Side-chain changes in a minibinder against a bacteriophage protein

The starting design is a helical minibinder of 91 residues that lays its third and fourth helices against a mostly helical surface of a bacteriophage protein from Burkholderiales. All structures here are predicted, and all effects on binding are computed from them rather than measured.

Target sequence: MANHIEYAGVEDVYEIAALYAVALARGHVFNDANKRTALVTTLTYLQIHGVDIPRSDQLEEIMVDVAEGTLDAVSLAEILYTLAPA

Starting design: MSAKEIRRRVLEMFEELLEEIRERLGSADAMQEVIAKYMEQVEKYVSDPLAEEALRFLEAMSDMVEDGDDPKDIAEQLKIFTDVFREHVEQ

Structure prediction before any mutation:
Amino acid sequence: MANHIEYAGVEDVYEIAALYAVALARGHVFNDANKRTALVTTLTYLQIHGVDIPRSDQLEEIMVDVAEGTLDAVSLAEILYTLAPA
Amino acid sequence: MSAKEIRRRVLEMFEELLEEIRERLGSADAMQEVIAKYMEQVEKYVSDPLAEEALRFLEAMSDMVEDGDDPKDIAEQLKIFTDVFREHVEQ
């Protein structure tokens, strides 16, 4: 999986970050702490790949939408790409 | 100390933390003691952005324990975060 992803480029980094967010936010426990760990892990993955997205109330609200199932991974990846600094 | 060395050290701390948490799933107090120990160690490196994120993860994890979340789920989330961190260091 990791080697396959390394060929992909910038958009795949955001897609993978979004998949971590979905997996962690929608795990077995649906509470505020799970949304926080999901966000931290997602932002950590992005930082490792050179993308620094600042925390915001907007991001926390987006993670609620992810946890509730109203925002899917593809849509989240697009949002993360838009929020990333130039 | 270089950012690469800081991040390798933080990874080692998280690998140790994961083992220690898995041994203490039966006691919230024991888990909190281990988390606090590693928060203290990681805090020394928070000038590095990834070490800062690691500290934020530990803070969230401490809150999960305080809230009475299932210890197995807590350990699984710790494993996932550690795996993300390890991929960077090993590249």

Target residues are always labelled as such; the others belong to the binder. Helix 3 makes salt bridges from E53 to target R55 and from D63 to target R36. On helix 4, I80, F81 and V84 cover target Y20, L24, T41, T44 and Y45. Each trial modifies, and is compared with, the template, meaning the best design so far.

Problem 1. R56 lies against the like-charged target R55, D63 pairs with target R36, M64 touches target A33, and E87 has no regular partner. What verdict would you give R56->Y, D63->E, M64->T and E87->F together?

Solution. Neutral; predicted binding is flat, and the template stays. The variant cannot be placed reliably on the target, so contacts offer no explanation.

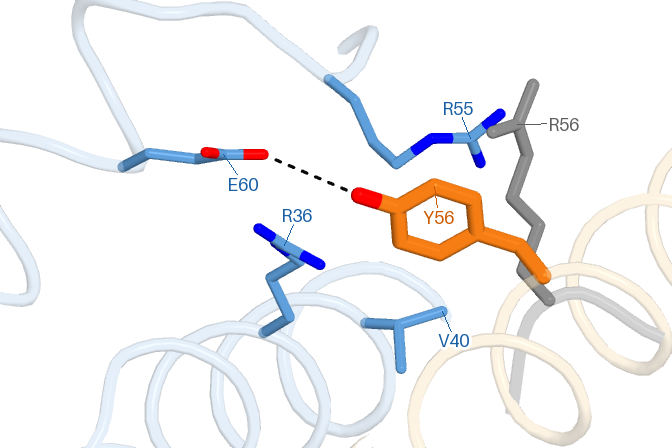
R56->Y near target R36, V40, R55 and E60, with the old side chain gray, the new one orange and target residues blue. Only one of the repeated predictions is pictured each time, with dashes for its possible hydrogen bonds; the text follows the consensus of the predictions, so the two can differ.

Problem 2. E53 forms a salt bridge with target R55, and Q91 grazes target H49. Could E53->A with Q91->R boost binding?

Solution. No, the pair is predicted to reduce it. The docking is uncertain, but alanine cannot keep the salt bridge, which may contribute.

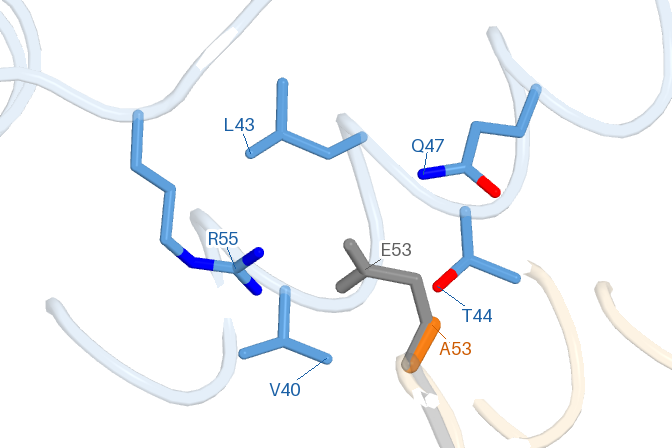
E53->A, overlaid on the template's pose, near target V40, L43, T44, Q47 and R55.

Problem 3. R56, D63 and M64 meet target R55, R36 and A33 respectively, while F81 rests on target T41 and T44. Would R56->Y, D63->Y, M64->S and F81->S mature affinity?

Solution. No, computed affinity erodes. No dependable pose emerges, though removing both a salt bridge and a large nonpolar ring is plausibly costly.

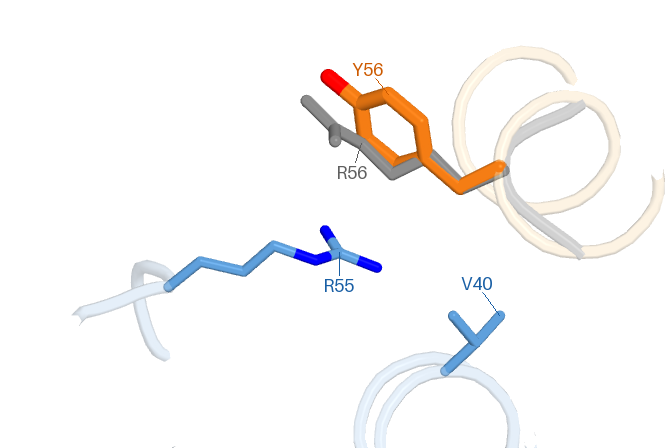
R56->Y, overlaid on the template's pose, beside target V40 and R55.

Problem 4. D63 pairs with target R36, while E87 makes no lasting contact. In which direction do D63->Y and E87->F push binding?

Solution. Downward, by prediction, with the geometry unresolved. Both trials containing Y63 fare worse while the one with E63 holds level, hinting that target R36 prefers an acidic partner.

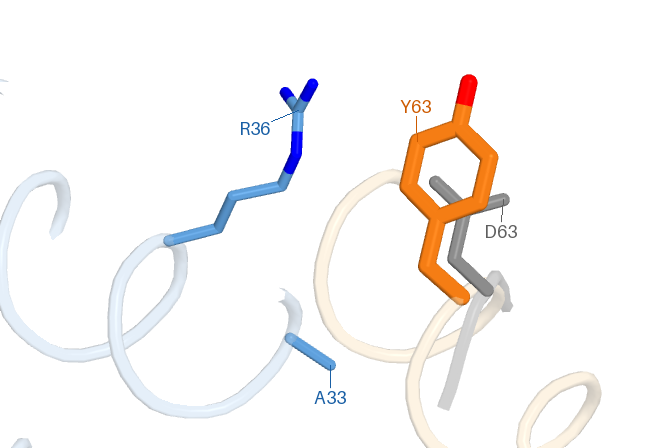
D63->Y beside target A33 and R36.

Problem 5. H88, near the end of helix 4, leans on target I48. Is the H88->A variant predicted to be the better binder?

Solution. Yes, predicted far better, and it becomes the template. A88 still touches target I48, and E87 gains a hydrogen bond to target H49. A small, helix-favoring side chain probably lets this end settle against the target.

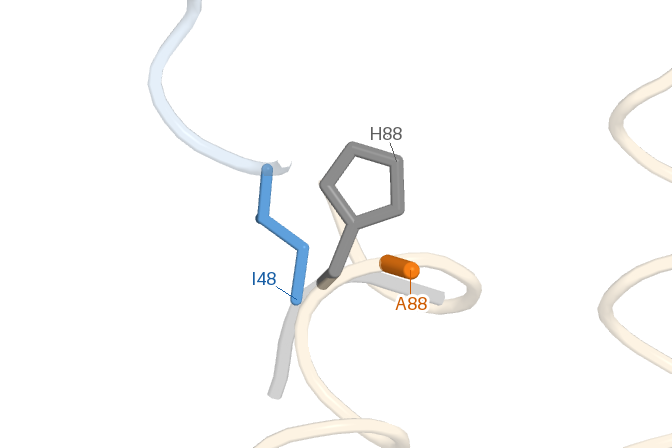
H88->A beside target I48.

Problem 6. L50, on helix 3, sits against target Q47 and I48. What verdict would you give L50->M?

Solution. Unfavorable; modelled binding falls sharply. M50 keeps both partners and also reaches target T44, so the contacts do not explain the loss. Leucine's shape may fit better than a longer, more flexible chain.

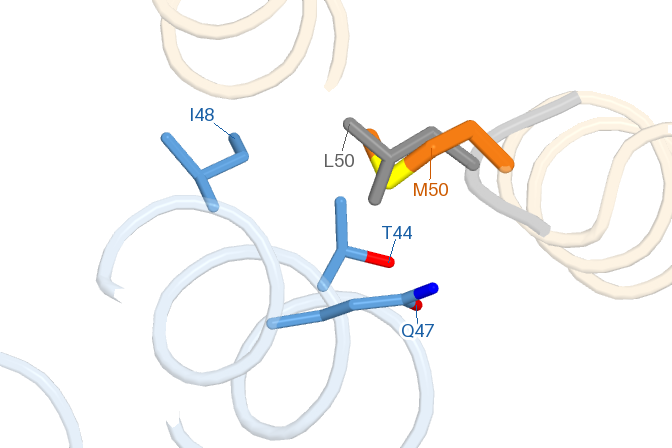
L50->M beside target T44, Q47 and I48.

Problem 7. M64 touches target A33, and the loop residue D69 hydrogen-bonds to target N31. Could M64->Y with D69->T strengthen binding?

Solution. No, binding is expected to stay level, and neither change is kept. Y64 lies on target A33 and N34, hydrogen-bonding to the latter, while T69 trades the loop's bond for contact with target V29. Gain and loss may cancel.

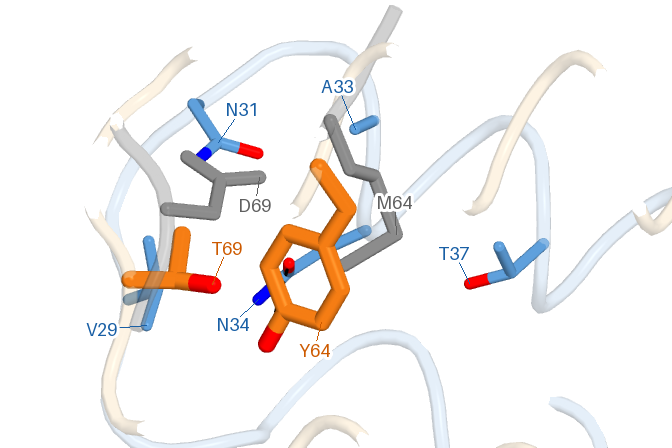
M64->Y and D69->T among target V29, N31, A33, N34 and T37.

Problem 8. F57, on helix 3, covers target T37 and V40, and D69 bonds to target N31. Would F57->Y with D69->N count as affinity-maturing?

Solution. No, predicted affinity stays flat, so the template stands. Both new residues keep the old contacts, as suits such conservative changes. Added packing, of N69 on target V29, M64 on target T37 and E87 on target I48, brings no evident benefit.

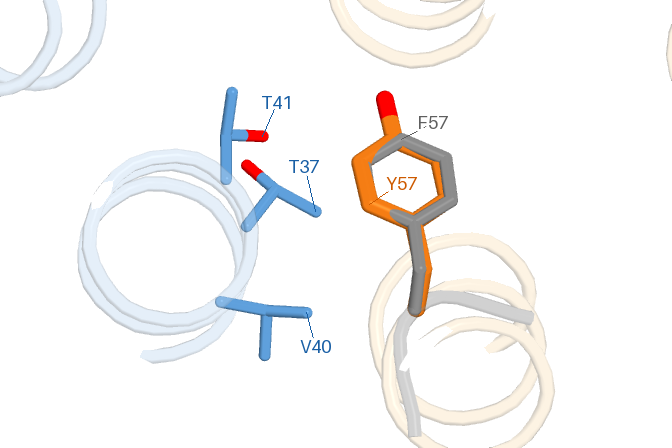
F57->Y beside target T37, V40 and T41.

Problem 9. F57 covers target T37 and V40, D63 pairs with target R36, I80 rests on target Y20 and L24, and A88 meets target I48. Which way do F57->Y, D63->Q, I80->F and A88->Y push binding?

Solution. Steeply downward in the prediction, which yields no trustworthy pose. Renewed bulk at 88 and the lost charge at 63 are reasonable suspects, but the trial isolates neither.

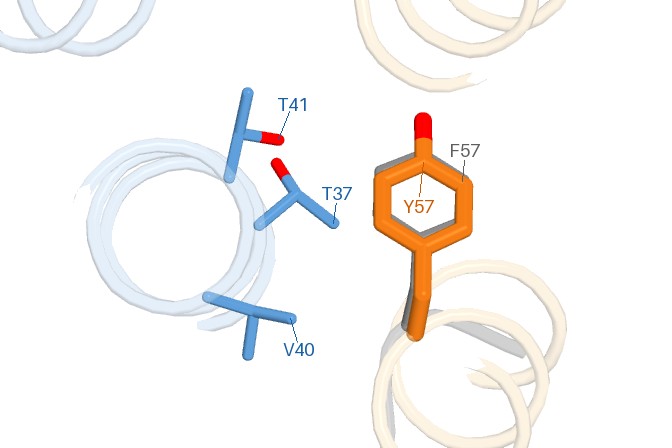
F57->Y with target T37, V40 and T41 nearby.

Problem 10. L50 touches target Q47 and I48, and R56 lies against target V40 and R55. Is the variant with L50->V and R56->A predicted to bind better?

Solution. No, predicted far worse. V50 keeps its partners, A56 retains only target V40, and E53 gains target T44, while E87 loses its bond to target H49. Alongside trial 6, this suggests that position 50 is sensitive to shape, although A56 may share the blame.

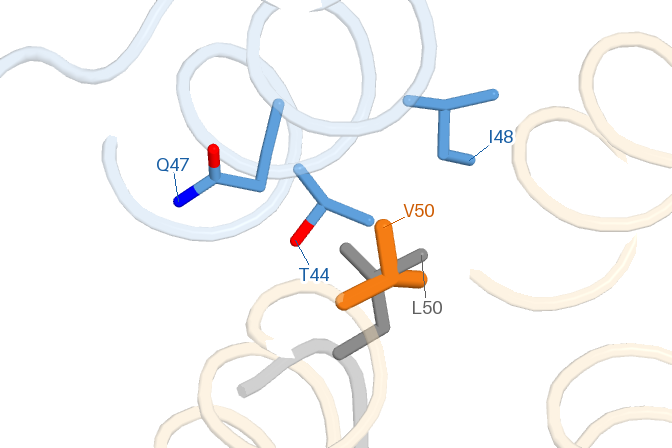
L50->V beside target T44, Q47 and I48.

Problem 11. D48 sits in a loop with no consistent target contact. What is your verdict on D48->E?

Solution. Neutral; computed binding is flat, and D48 stays. E48 finds no partner either, so a longer side chain with the same charge presumably matters little.

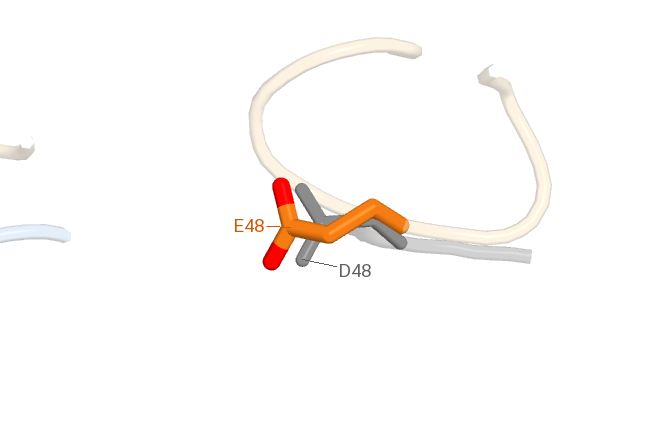
D48->E, with no target residue close enough to draw.

Problem 12. R56 contacts target V40 and R55, while Q77, on helix 4, touches target L24 and hydrogen-bonds to target T37. Could R56->L with Q77->D boost binding?

Solution. Yes, predicted binding rises, and both changes enter the template. L56 only brushes its old partners, while D77 keeps those of Q77 and adds a hydrogen bond to target H28. E76 also meets target H28, and F57 leaves target V40. Less repulsion near target R55, the new bond, or both could be responsible.

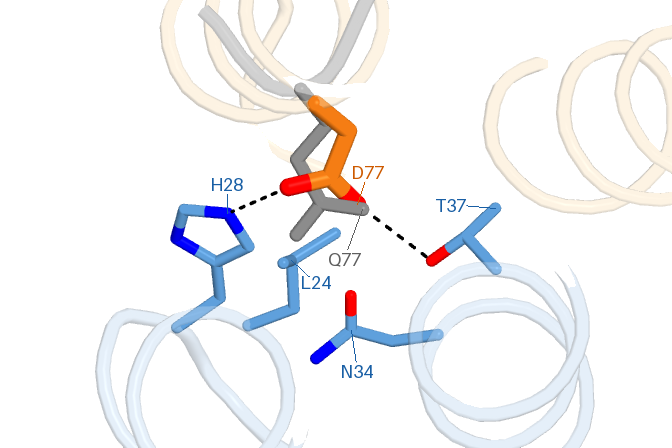
Q77->D among target L24, H28, N34 and T37.

Problem 13. D67, late in helix 3, only skims target N31 and A33. Would D67->Y be an affinity-maturing change?

Solution. No, modelled affinity is about the same, and D67 remains. The ring makes fuller contact with both residues, but packing at this spot seems to add little.

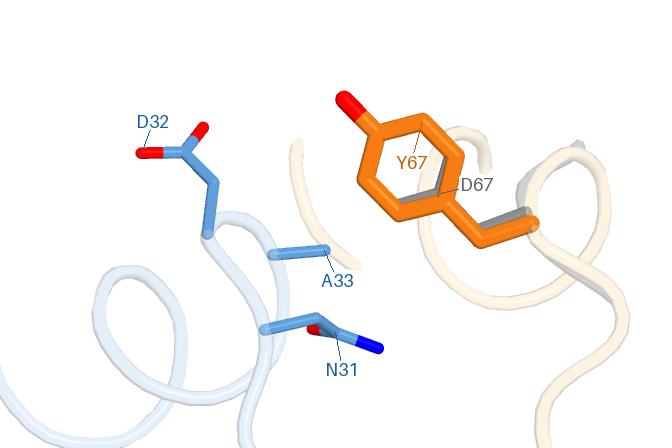
D67->Y beside target N31, D32 and A33.

Problem 14. D77 touches target L24 and hydrogen-bonds to target H28 and T37, while E87 bonds to target H49. Where do D77->K and E87->D push binding?

Solution. Nowhere; predicted binding stays put, as does the template. K77 lies on target L24 and bonds to its backbone and to target N34, while D87 merely grazes target I48. F57 regains target V40, and E76 leaves target H28. Position 77 appears to accept either charge, perhaps because both find hydrogen-bond partners.

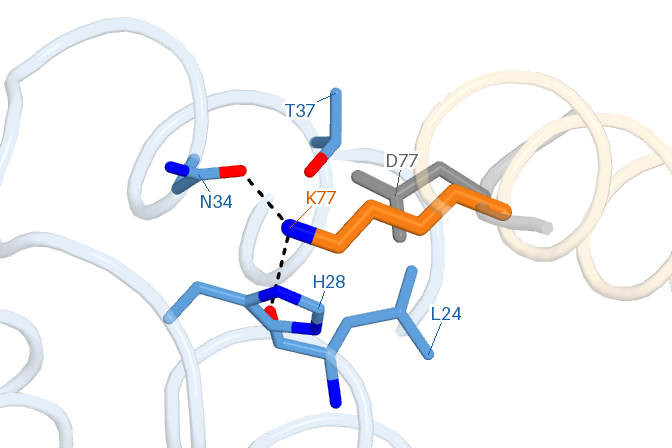
D77->K among target L24, H28, N34 and T37.

Problem 15. D77 engages target L24, H28 and T37, and Q91 lightly contacts target I48 and H49. Is the variant with D77->F and Q91->H predicted to be the better binder?

Solution. No, predicted worse. F77 keeps only target L24, H91 brushes target H49, and E76 loses target H28. A ring unable to hydrogen-bond may suit these polar surroundings poorly, though H91 is not tested separately.

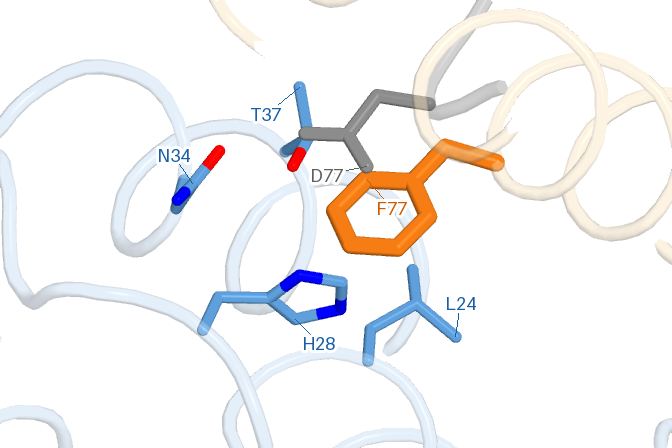
D77->F among target L24, H28, N34 and T37.

Problem 16. E76, on helix 4, rests against target H28. How would you judge E76->T?

Solution. Neutral; expected binding is level, and the change is set aside. The shorter T76 has no stable target contact, so touching the histidine from here seems dispensable.

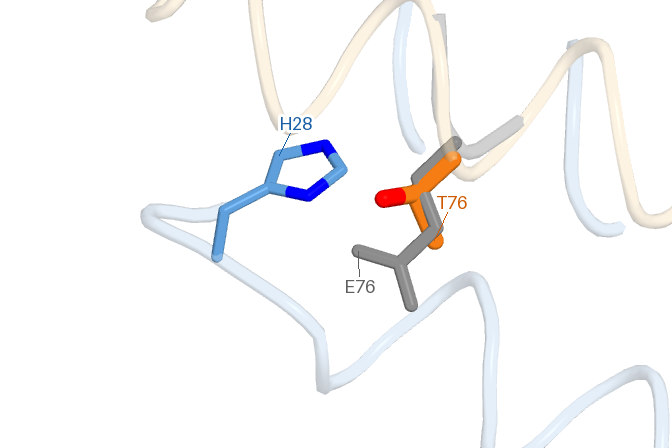
E76->T near target H28.

Problem 17. E76 touches target H28, and F81 lies on target T41 and T44. Could E76->K with F81->V tighten binding?

Solution. No, a large drop is predicted. K76 has no regular partner, and V81 meets target L24 instead. Helix 3 contacts rearrange too: E53 abandons its salt bridge for target V40, T41 and T44, L50 loses target Q47, and A60 loses target R36. Since trial 16 tolerates losing the contact at 76, the missing ring is the likelier cause, though the charge reversal may contribute.

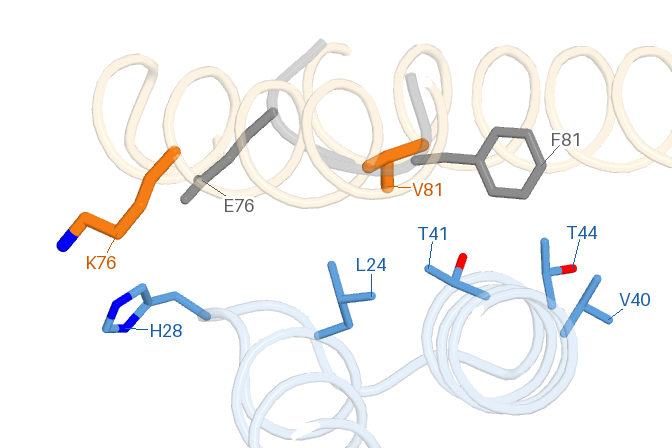
F81->V and E76->K among target L24, H28, V40, T41 and T44.

Problem 18. L11 and F14, on helix 1, have no steady partners on the target. F57 touches target T37, and D69 bonds to target N31. Would L11->F, F14->L, F57->Y and D69->L mature affinity?

Solution. Yes, predicted affinity improves, and all four are kept. Y57 covers target T37 and V40, L69 lies on target H28 and N31, and D67 gains a bond to target N31. A60 stops packing against target T37, as do D73 and E76 against target H28. F11 and L14 remain off the interface. Better nonpolar coverage or repacking within the binder may help, but no single change can take the credit.

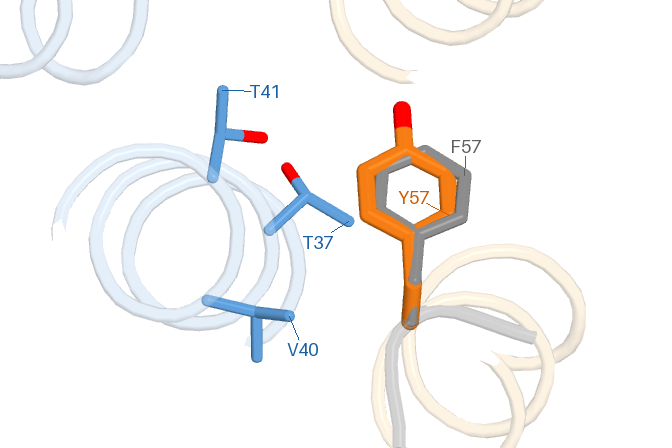
F57->Y next to target T37, V40 and T41.

The best design overall comes from trial 18 and carries L11->F, F14->L, R56->L, F57->Y, D69->L, Q77->D and H88->A. Its interface is modelled with confidence, and it is predicted to bind far better than the start.

Its sequence: MSAKEIRRRVFEMLEELLEEIRERLGSADAMQEVIAKYMEQVEKYVSDPLAEEALLYLEAMSDMVEDGLDPKDIAEDLKIFTDVFREAVEQ

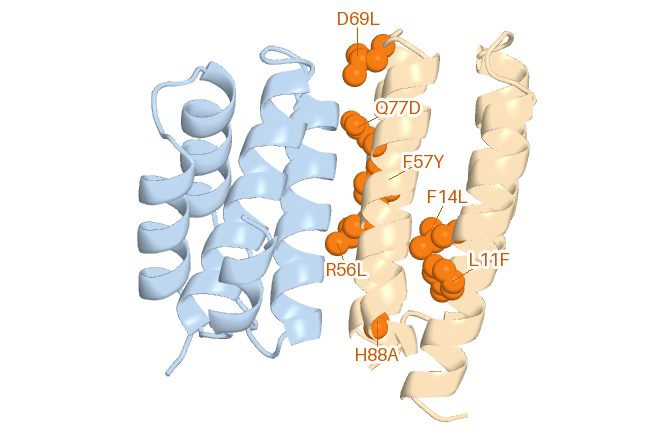
The whole final complex, with the target pale blue, the binder pale orange and side chains that differ from the start as orange spheres.

Against this target, the predictions favor a closely fitted nonpolar face. It has leucine at 50 against target Q47 and I48, an aromatic ring at 57 over target T37 and V40, and phenylalanine at 81 on target V40, T41 and T44, with I80 and V84 covering target Y20. The clearest single gain comes from a small side chain, alanine, at 88 beside target I48.

Around that face, the predictions favor acids at 53 and 63 for target R55 and R36, a polar residue at 77, and possibly leucine at 56 and 69, although all of these rest on combined changes. Positions 48, 67 and 76 tolerate the single changes tried. The predictions argue against methionine at 50 and, less directly, against valine there, bulk at 88, a small residue at 81, phenylalanine at 77, or giving up either salt bridge.